# A nanobody against the helix and strand surface of TusC

A valine projects from a helix of the sulfurtransferase complex subunit TusC from Oceanospirillales, in a site that also includes an acidic patch and a β-strand. A nanobody directed at this site was mutated stepwise, with each variant compared against the best so far, called the working design. All structures and binding outcomes were computed by prediction, and none was measured experimentally.

Target sequence: MMSEQRILIIVRHPPIGSSWVREALEAALVGAALGQSISLLFMGEGVLALLPDQQTGPLGQKGTGAMIDVLPLYDIEQIHVDQESLERLGLRQEQLNCETRLASPVNLITQHDLVLNF

Starting nanobody: QVKLEESGGGSVQTGGSLRLTCAASGRTSILDIMGWFRQAPGKEREFVSGIELSDGSTGYADSVKGRFTISRDNAKNTVDLQMNSLKPEDTAIYYCAAFDLSVTIIRFNEANYWGQGTQVTVSS

Predicted structure:
Amino acid sequence: MMSEQRILIIVRHPPIGSSWVREALEAALVGAALGQSISLLFMGEGVLALLPDQQTGPLGQKGTGAMIDVLPLYDIEQIHVDQESLERLGLRQEQLNCETRLASPVNLITQHDLVLNF
Amino acid sequence: QVKLEESGGGSVQTGGSLRLTCAASGRTSILDIMGWFRQAPGKEREFVSGIELSDGSTGYADSVKGRFTISRDNAKNTVDLQMNSLKPEDTAIYYCAAFDLSVTIIRFNEANYWGQGTQVTVSS
């Protein structure tokens, strides 16, 4: 019955060595363009996608930083990051290249109709 | 495969307490979250509480906050739900649920693994 679904996209894979992050961001942008409510959760090595492009080096995925920068233009403003994942990687939230909210998967999953994991 | 087995359900008067236990067996190392859902007659299954197995972070539905407490014992692969100050609206079948967040698609109210359910009845 619902024409708009609340979709959580979890990004767990690093931006280097695969296309997972780009595919997750593409799914987010397409979902938002189709009128769905999109939230993102970066966890595990996926949090590395939120570092400035120059910190990912020349082996980083081209264009993922630019895709993250345009998320607010698509009304994707619910961008979450897992605190445990930041701590395991020795990162602080202040190092990230976008505004994020700390969240845990257990609390986010219950707030969404569909969860896609990348 | 992962198997989930609930115990501890039953009947209690309003204001009473019950403790549910869920025991996981099999390939439990793949699980990220264990928790509880409930389904009352004629209603959709709803989330009750969950706990992240790695760090113990908990989540609760608003309707149970302050009354229910979830806890884990990773050595025994069990999760308990302590239910205090029970109300008639807490009457439902309670299902243990477990999530493996490495799978690509998880739908709301569709955990990767489910127990058989245990009845909780709260009389007025």
């Amino acid at each position: 019955m619902m024409s708009e679904q609340r979709i959580l996209i979890i990004v767990r894979h690093p931006p280097i060595g695969s296309s997972w992050v780009r595919e997750a961001l593409e799914a987010a942008l397409v979902g938002a363009a189709l009128g769905q409510s999109i939230s993102l959760l970066f966890m595990g090595e996926g949090v590395l996608a939120l570092l400035p492009d120059q910190q990912t080096g020349p082996l980083g995925q081209k264009g993922t930083g630019a895709m993250i920068d345009v998320l607010p233009l698509y009304d994707i403003e619910q961008i979450h990051v897992d605190q445990e994942s930041l701590e395991r990687l020795g990162l602080r939230q202040e190092q990230l290249n976008c505004e994020t909210r700390l969240a845990s998967p257990v609390n986010l999953i219950t707030q969404h109709d569909l969860v896609l994991n990348f | 495969q992962v198997k989930l087995e609930e115990s501890g359900g039953g009947s209690v008067q309003t204001g009473g307490s019950l403790r549910l236990t869920c025991a996981a067996s099999g390939r439990t190392s793949i699980l990220d979250i264990m928790g509880w859902f409930r389904q009352a007659p004629g209603k959709e299954r709803e989330f009750v509480s969950g706990i992240e197995l790695s760090d113990g972070s908990t989540g609760y539905a608003d309707s149970v906050k302050g009354r229910f407490t979830i806890s884990r014992d990773n050595a025994k692969n069990t999760v308990d739900l302590q239910m205090n100050s029970l109300k008639p609206e807490d009457t439902a079948i309670y299902y243990c649920a477990a999530f493996d967040l490495s799978v690509t698609i998880i739908r709301f109210n569709e955990a990767n693994y489910w127990g058989q359910g245990t009845q909780v009845t709260v009389s007025s």

Residues are numbered sequentially along each chain, without an antibody numbering scheme. Mutations always refer to the nanobody.

## The helix and its flanks

The first step was I33W in CDR1, where isoleucine rested against target P105 and V106. The variant was a far poorer predicted binder and was dropped. It had no reliable pose, possibly because the bulky indole could not fit against the helix.

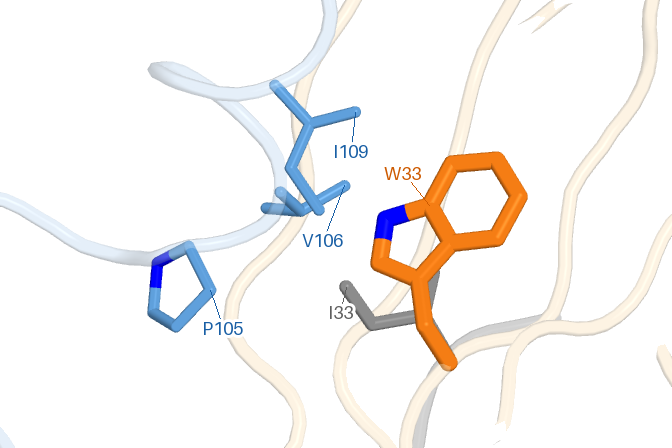
I33W laid onto the earlier design's pose near target P105, V106 and I109, with the old side chain gray, the new one orange and target residues blue. The close-ups each come from a single predicted structure, whose polar contacts are dashed; the text goes by what most predictions agree on, which may be fewer bonds.

The next step paired I33M with F108H in CDR3. Besides the helix contacts of I33, this involved F108, which lay against target T110 and D113 and hydrogen-bonded to the D113 backbone. The pair ranked worse and was discarded. No dependable complex emerged, and neither mutation could be blamed individually.

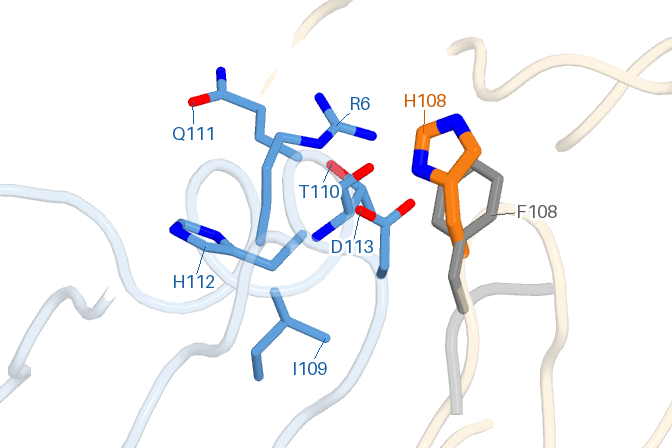
F108H beside target R6, I109, T110, H112 and D113.

G59A added a methyl group in CDR2, where glycine only grazed target V106 and N107. This was expected to help, and it entered the working design. Alanine packed against both residues, probably filling a small gap.

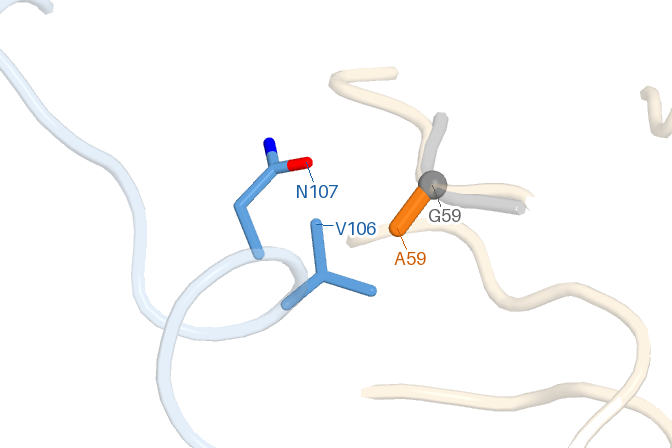
G59A beside target V106 and N107.

## CDR3 along the strand

I106T changed a residue that paired with target V115 through the backbone. The ranking held about level, and isoleucine stayed. Threonine kept the hydrogen bond, suggesting that the main chain mattered most here.

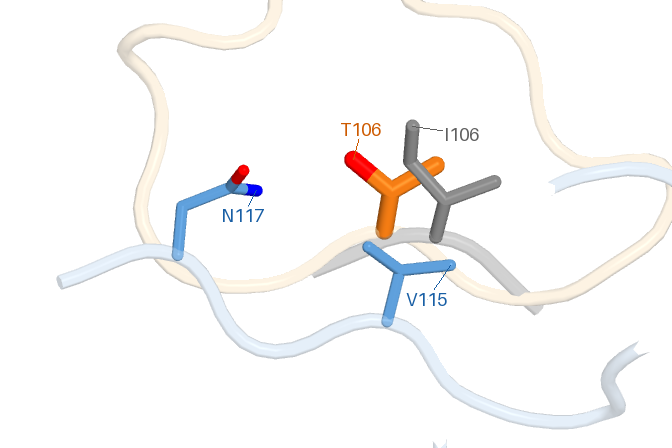
I106T beside target V115 and N117.

T104P replaced a threonine that, in the working design, only brushed target V115 and N117. Predicted binding was essentially unchanged, so the mutation was not adopted. Proline formed a backbone hydrogen bond with N117, which its carbonyl allows despite the missing amide hydrogen.

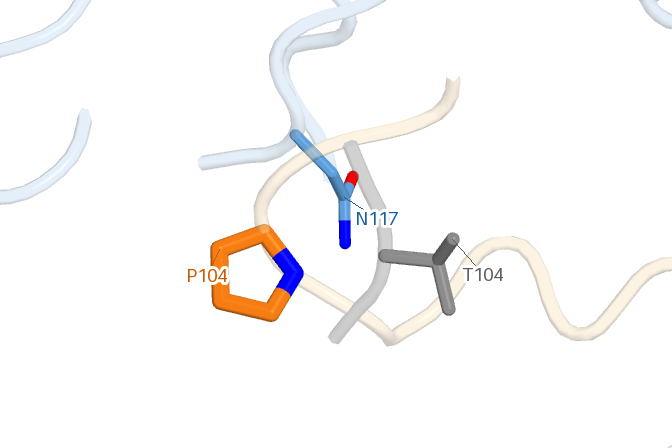
T104P beside target N117.

I105M altered a side chain lying on target L116. The variant ranked about the same and was set aside. Methionine reached target L114 as well, and nanobody I33 gained target I109. However, nanobody E52 lost its hydrogen bond to target S104 and nanobody L101 left target P105, so gains and losses may have cancelled.

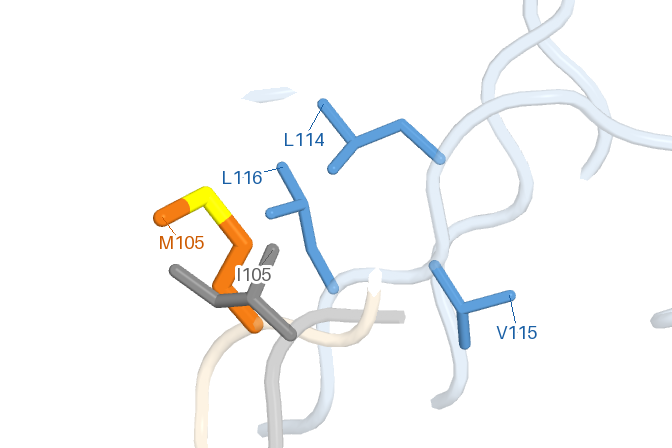
I105M beside target L114, V115 and L116.

S102H enlarged a residue that had only marginal contact with target R12 and N117. No real change in affinity was predicted, and serine remained. Histidine packed against R12 and hydrogen-bonded to it, but such bonds may gain little over those made with water.

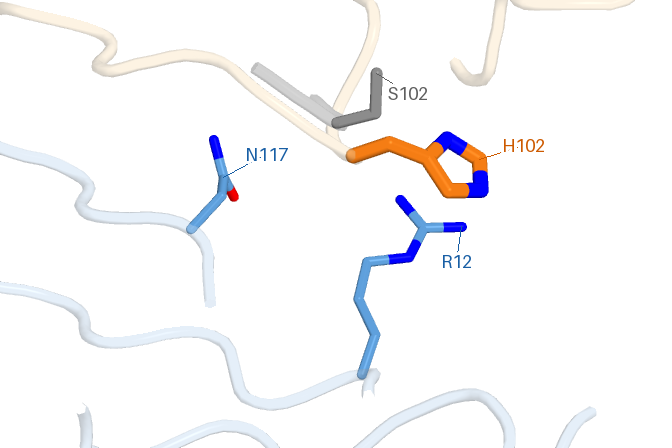
S102H beside target R12 and N117.

## The face of the helix

A59M lengthened the alanine that sat against target V106 and N107. It was expected to reduce affinity sharply and was rejected. The complex could not be placed with confidence, suggesting that the gap had room for a methyl group but not a long chain.

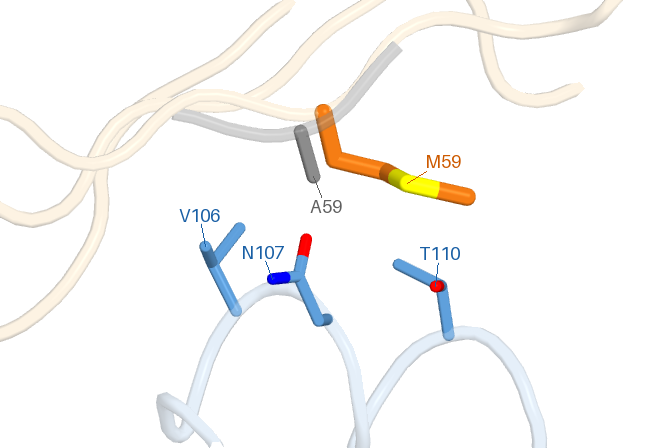
A59M beside target V106, N107 and T110.

In CDR2, E52P replaced a glutamate that lay near the like-charged target D82, packed on P105 and V106, and hydrogen-bonded to S104 and the V106 backbone. The variant ranked far worse, so glutamate stayed. No trustworthy pose was obtained. Proline could not supply those side-chain bonds and may also have distorted the loop.

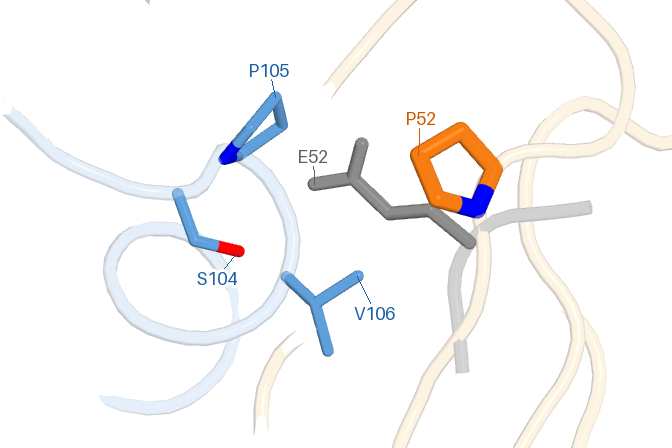
E52P beside target S104, P105 and V106.

G50R put arginine at a CDR2 glycine that scarcely reached target V106. The result was a much poorer predicted binder, and it was abandoned. Its pose was uncertain, but a long, charged side chain plausibly suited this nonpolar surface badly.

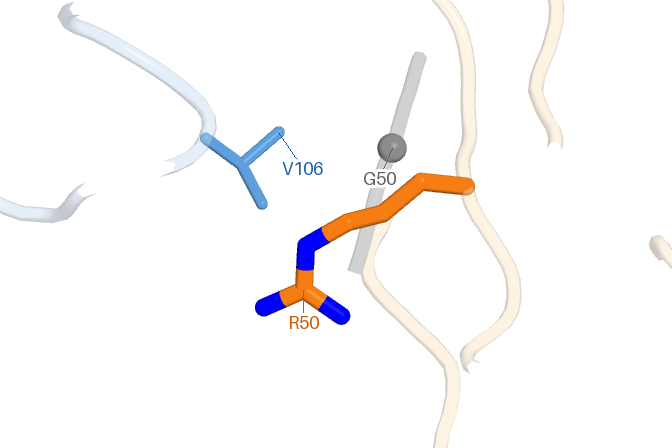
G50R beside target V106.

F99M exchanged the CDR3 ring resting on target I109 for a flexible chain. This was expected to hurt, and phenylalanine was retained. Methionine still touched I109, as nanobody F108 now did too. However, nanobody I33 and L101 lost target P105, and nanobody E52 lost its bond to target S104. The rigid ring may have held its neighbours in place.

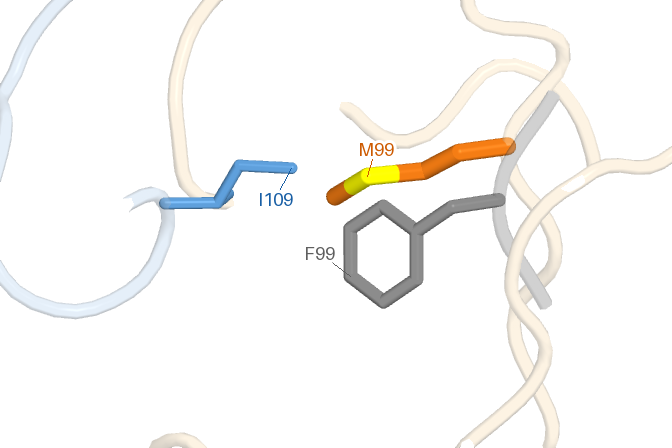
F99M beside target I109.

## The acidic patch and the strand's entrance

D55G removed a CDR2 aspartate that pressed against target E84 and lay close to D82. The variant was a better predicted binder and became the working design. Glycine hydrogen-bonded to E84 through its backbone, and relief of charge repulsion was the likely benefit.

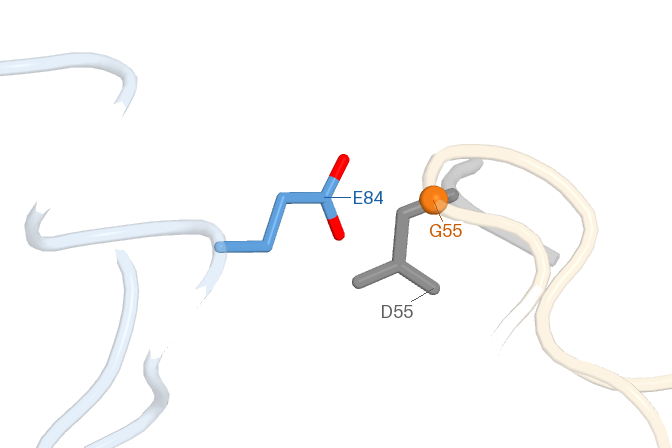
D55G beside target E84.

T104P was then combined with F108R. T104 had a backbone hydrogen bond with target N117, while F108 lay on target D113 and paired with its backbone. The double mutant ranked better, and both mutations were carried forward. The backbone bonds persisted, and R108 packed against D113 and formed a salt bridge with it, despite the nearby positive charge of target R6. Because T104P alone had been neutral, the salt bridge was the likelier cause, although F108R was never tested alone.

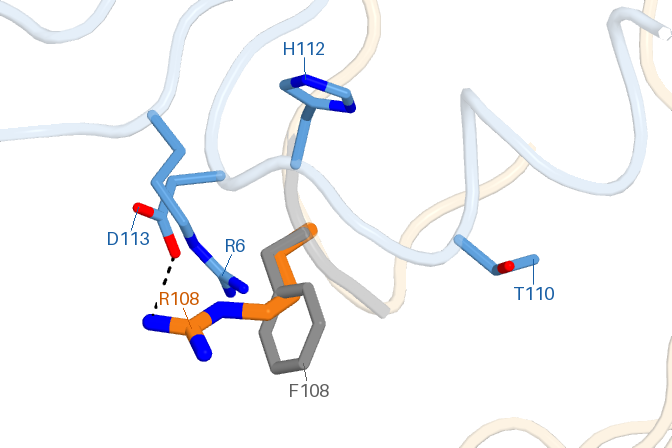
F108R beside target R6, T110, H112 and D113.

## The helix and the adjoining loop

G50L returned to the glycine that lay just within reach of target V106. It was expected to enhance affinity and joined the working design. Leucine packed against target V106, I109 and T110, although nanobody E52 lost its contacts with V106 and nanobody L101 lost I109. Set against the arginine result, this suggested a space suited to a medium-sized hydrophobic group.

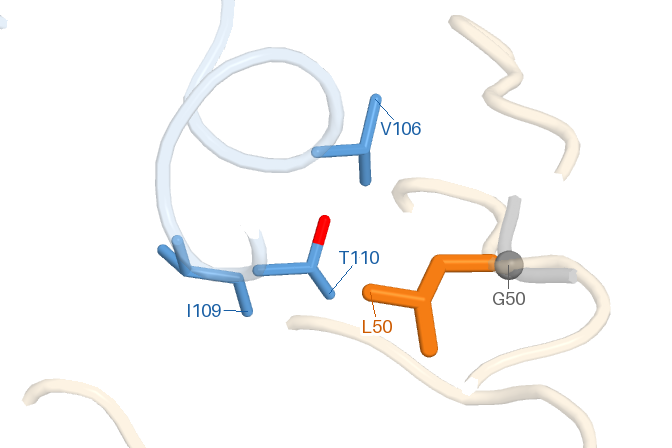
G50L beside target V106, I109 and T110.

L101Q made a CDR3 leucine polar. That residue had nestled against target R12, M43 and P105, with backbone hydrogen bonds to R12 and N117. The variant ranked worse, and leucine was kept. Glutamine made only glancing contact with R12 and N117. A new salt bridge between nanobody D32 and target R12 apparently did not offset the lost packing and hydrogen bonds.

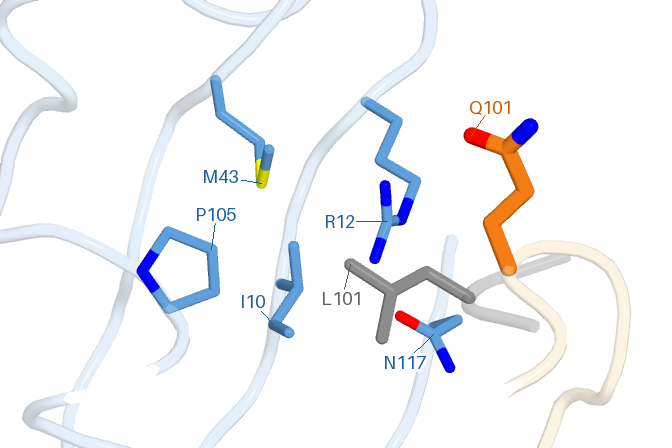
L101Q beside target I10, R12, M43, P105 and N117.

A59G took away the methyl group that now rested on target V106. The ranking hardly moved, and alanine stayed. Glycine only skimmed V106 and N107. The contacts did not explain why the methyl now mattered less, though nanobody L50 may have taken over its role.

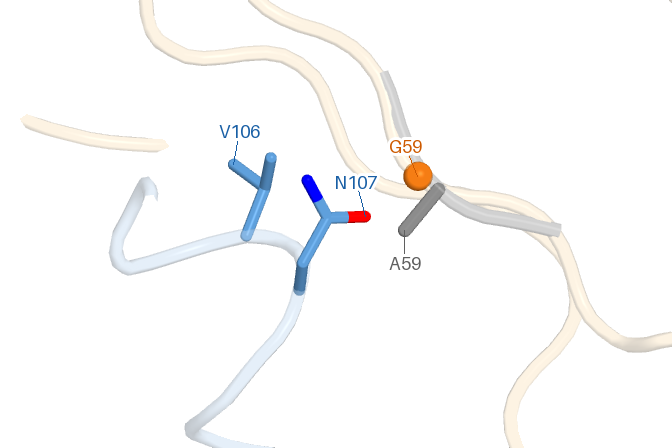
A59G beside target V106 and N107.

## The resulting complex

The best design overall carried G50L, D55G, G59A, T104P and F108R. It ranked far better than the starting nanobody, and its interface was predicted with confidence.

Final nanobody: QVKLEESGGGSVQTGGSLRLTCAASGRTSILDIMGWFRQAPGKEREFVSLIELSGGSTAYADSVKGRFTISRDNAKNTVDLQMNSLKPEDTAIYYCAAFDLSVPIIRRNEANYWGQGTQVTVSS

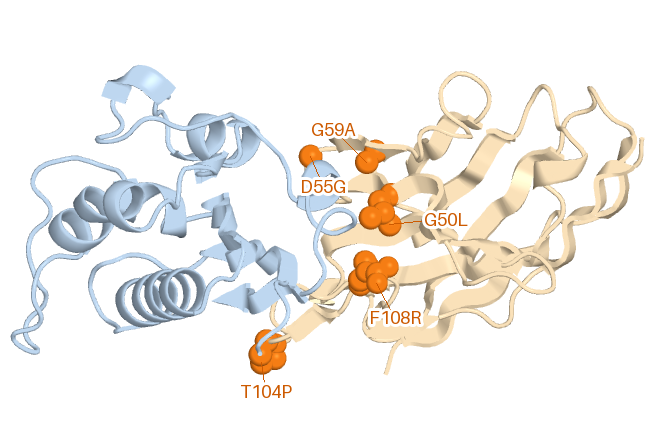
The whole final complex, with the target pale blue, the nanobody pale orange and side chains that differ from the start shown as orange spheres.

## What the predictions favor

The predictions favored closely fitted nonpolar cover over target P105, V106, I109 and T110. On the nanobody, this meant isoleucine at 33, leucine at 50, phenylalanine at 99 and a small residue at 59, with leucine at 101 extending the cover to target R12 and M43. Tryptophan at 33, arginine at 50, methionine at 59 or 99, and glutamine at 101 were all disfavored.

Along the target strand, CDR3 relied on backbone hydrogen bonds to D113, V115 and N117, and the single mutations tried at nanobody positions 102, 104, 105 and 106 made little predicted difference. Around the target's acidic residues, the models preferred glycine to aspartate at nanobody position 55, facing E84. They probably also favored arginine at 108, facing D113, in a gain seen together with proline at 104. Removing an acid was not always beneficial, however: nanobody E52 sat near the same acidic patch, yet the predictions argued strongly against replacing it with proline.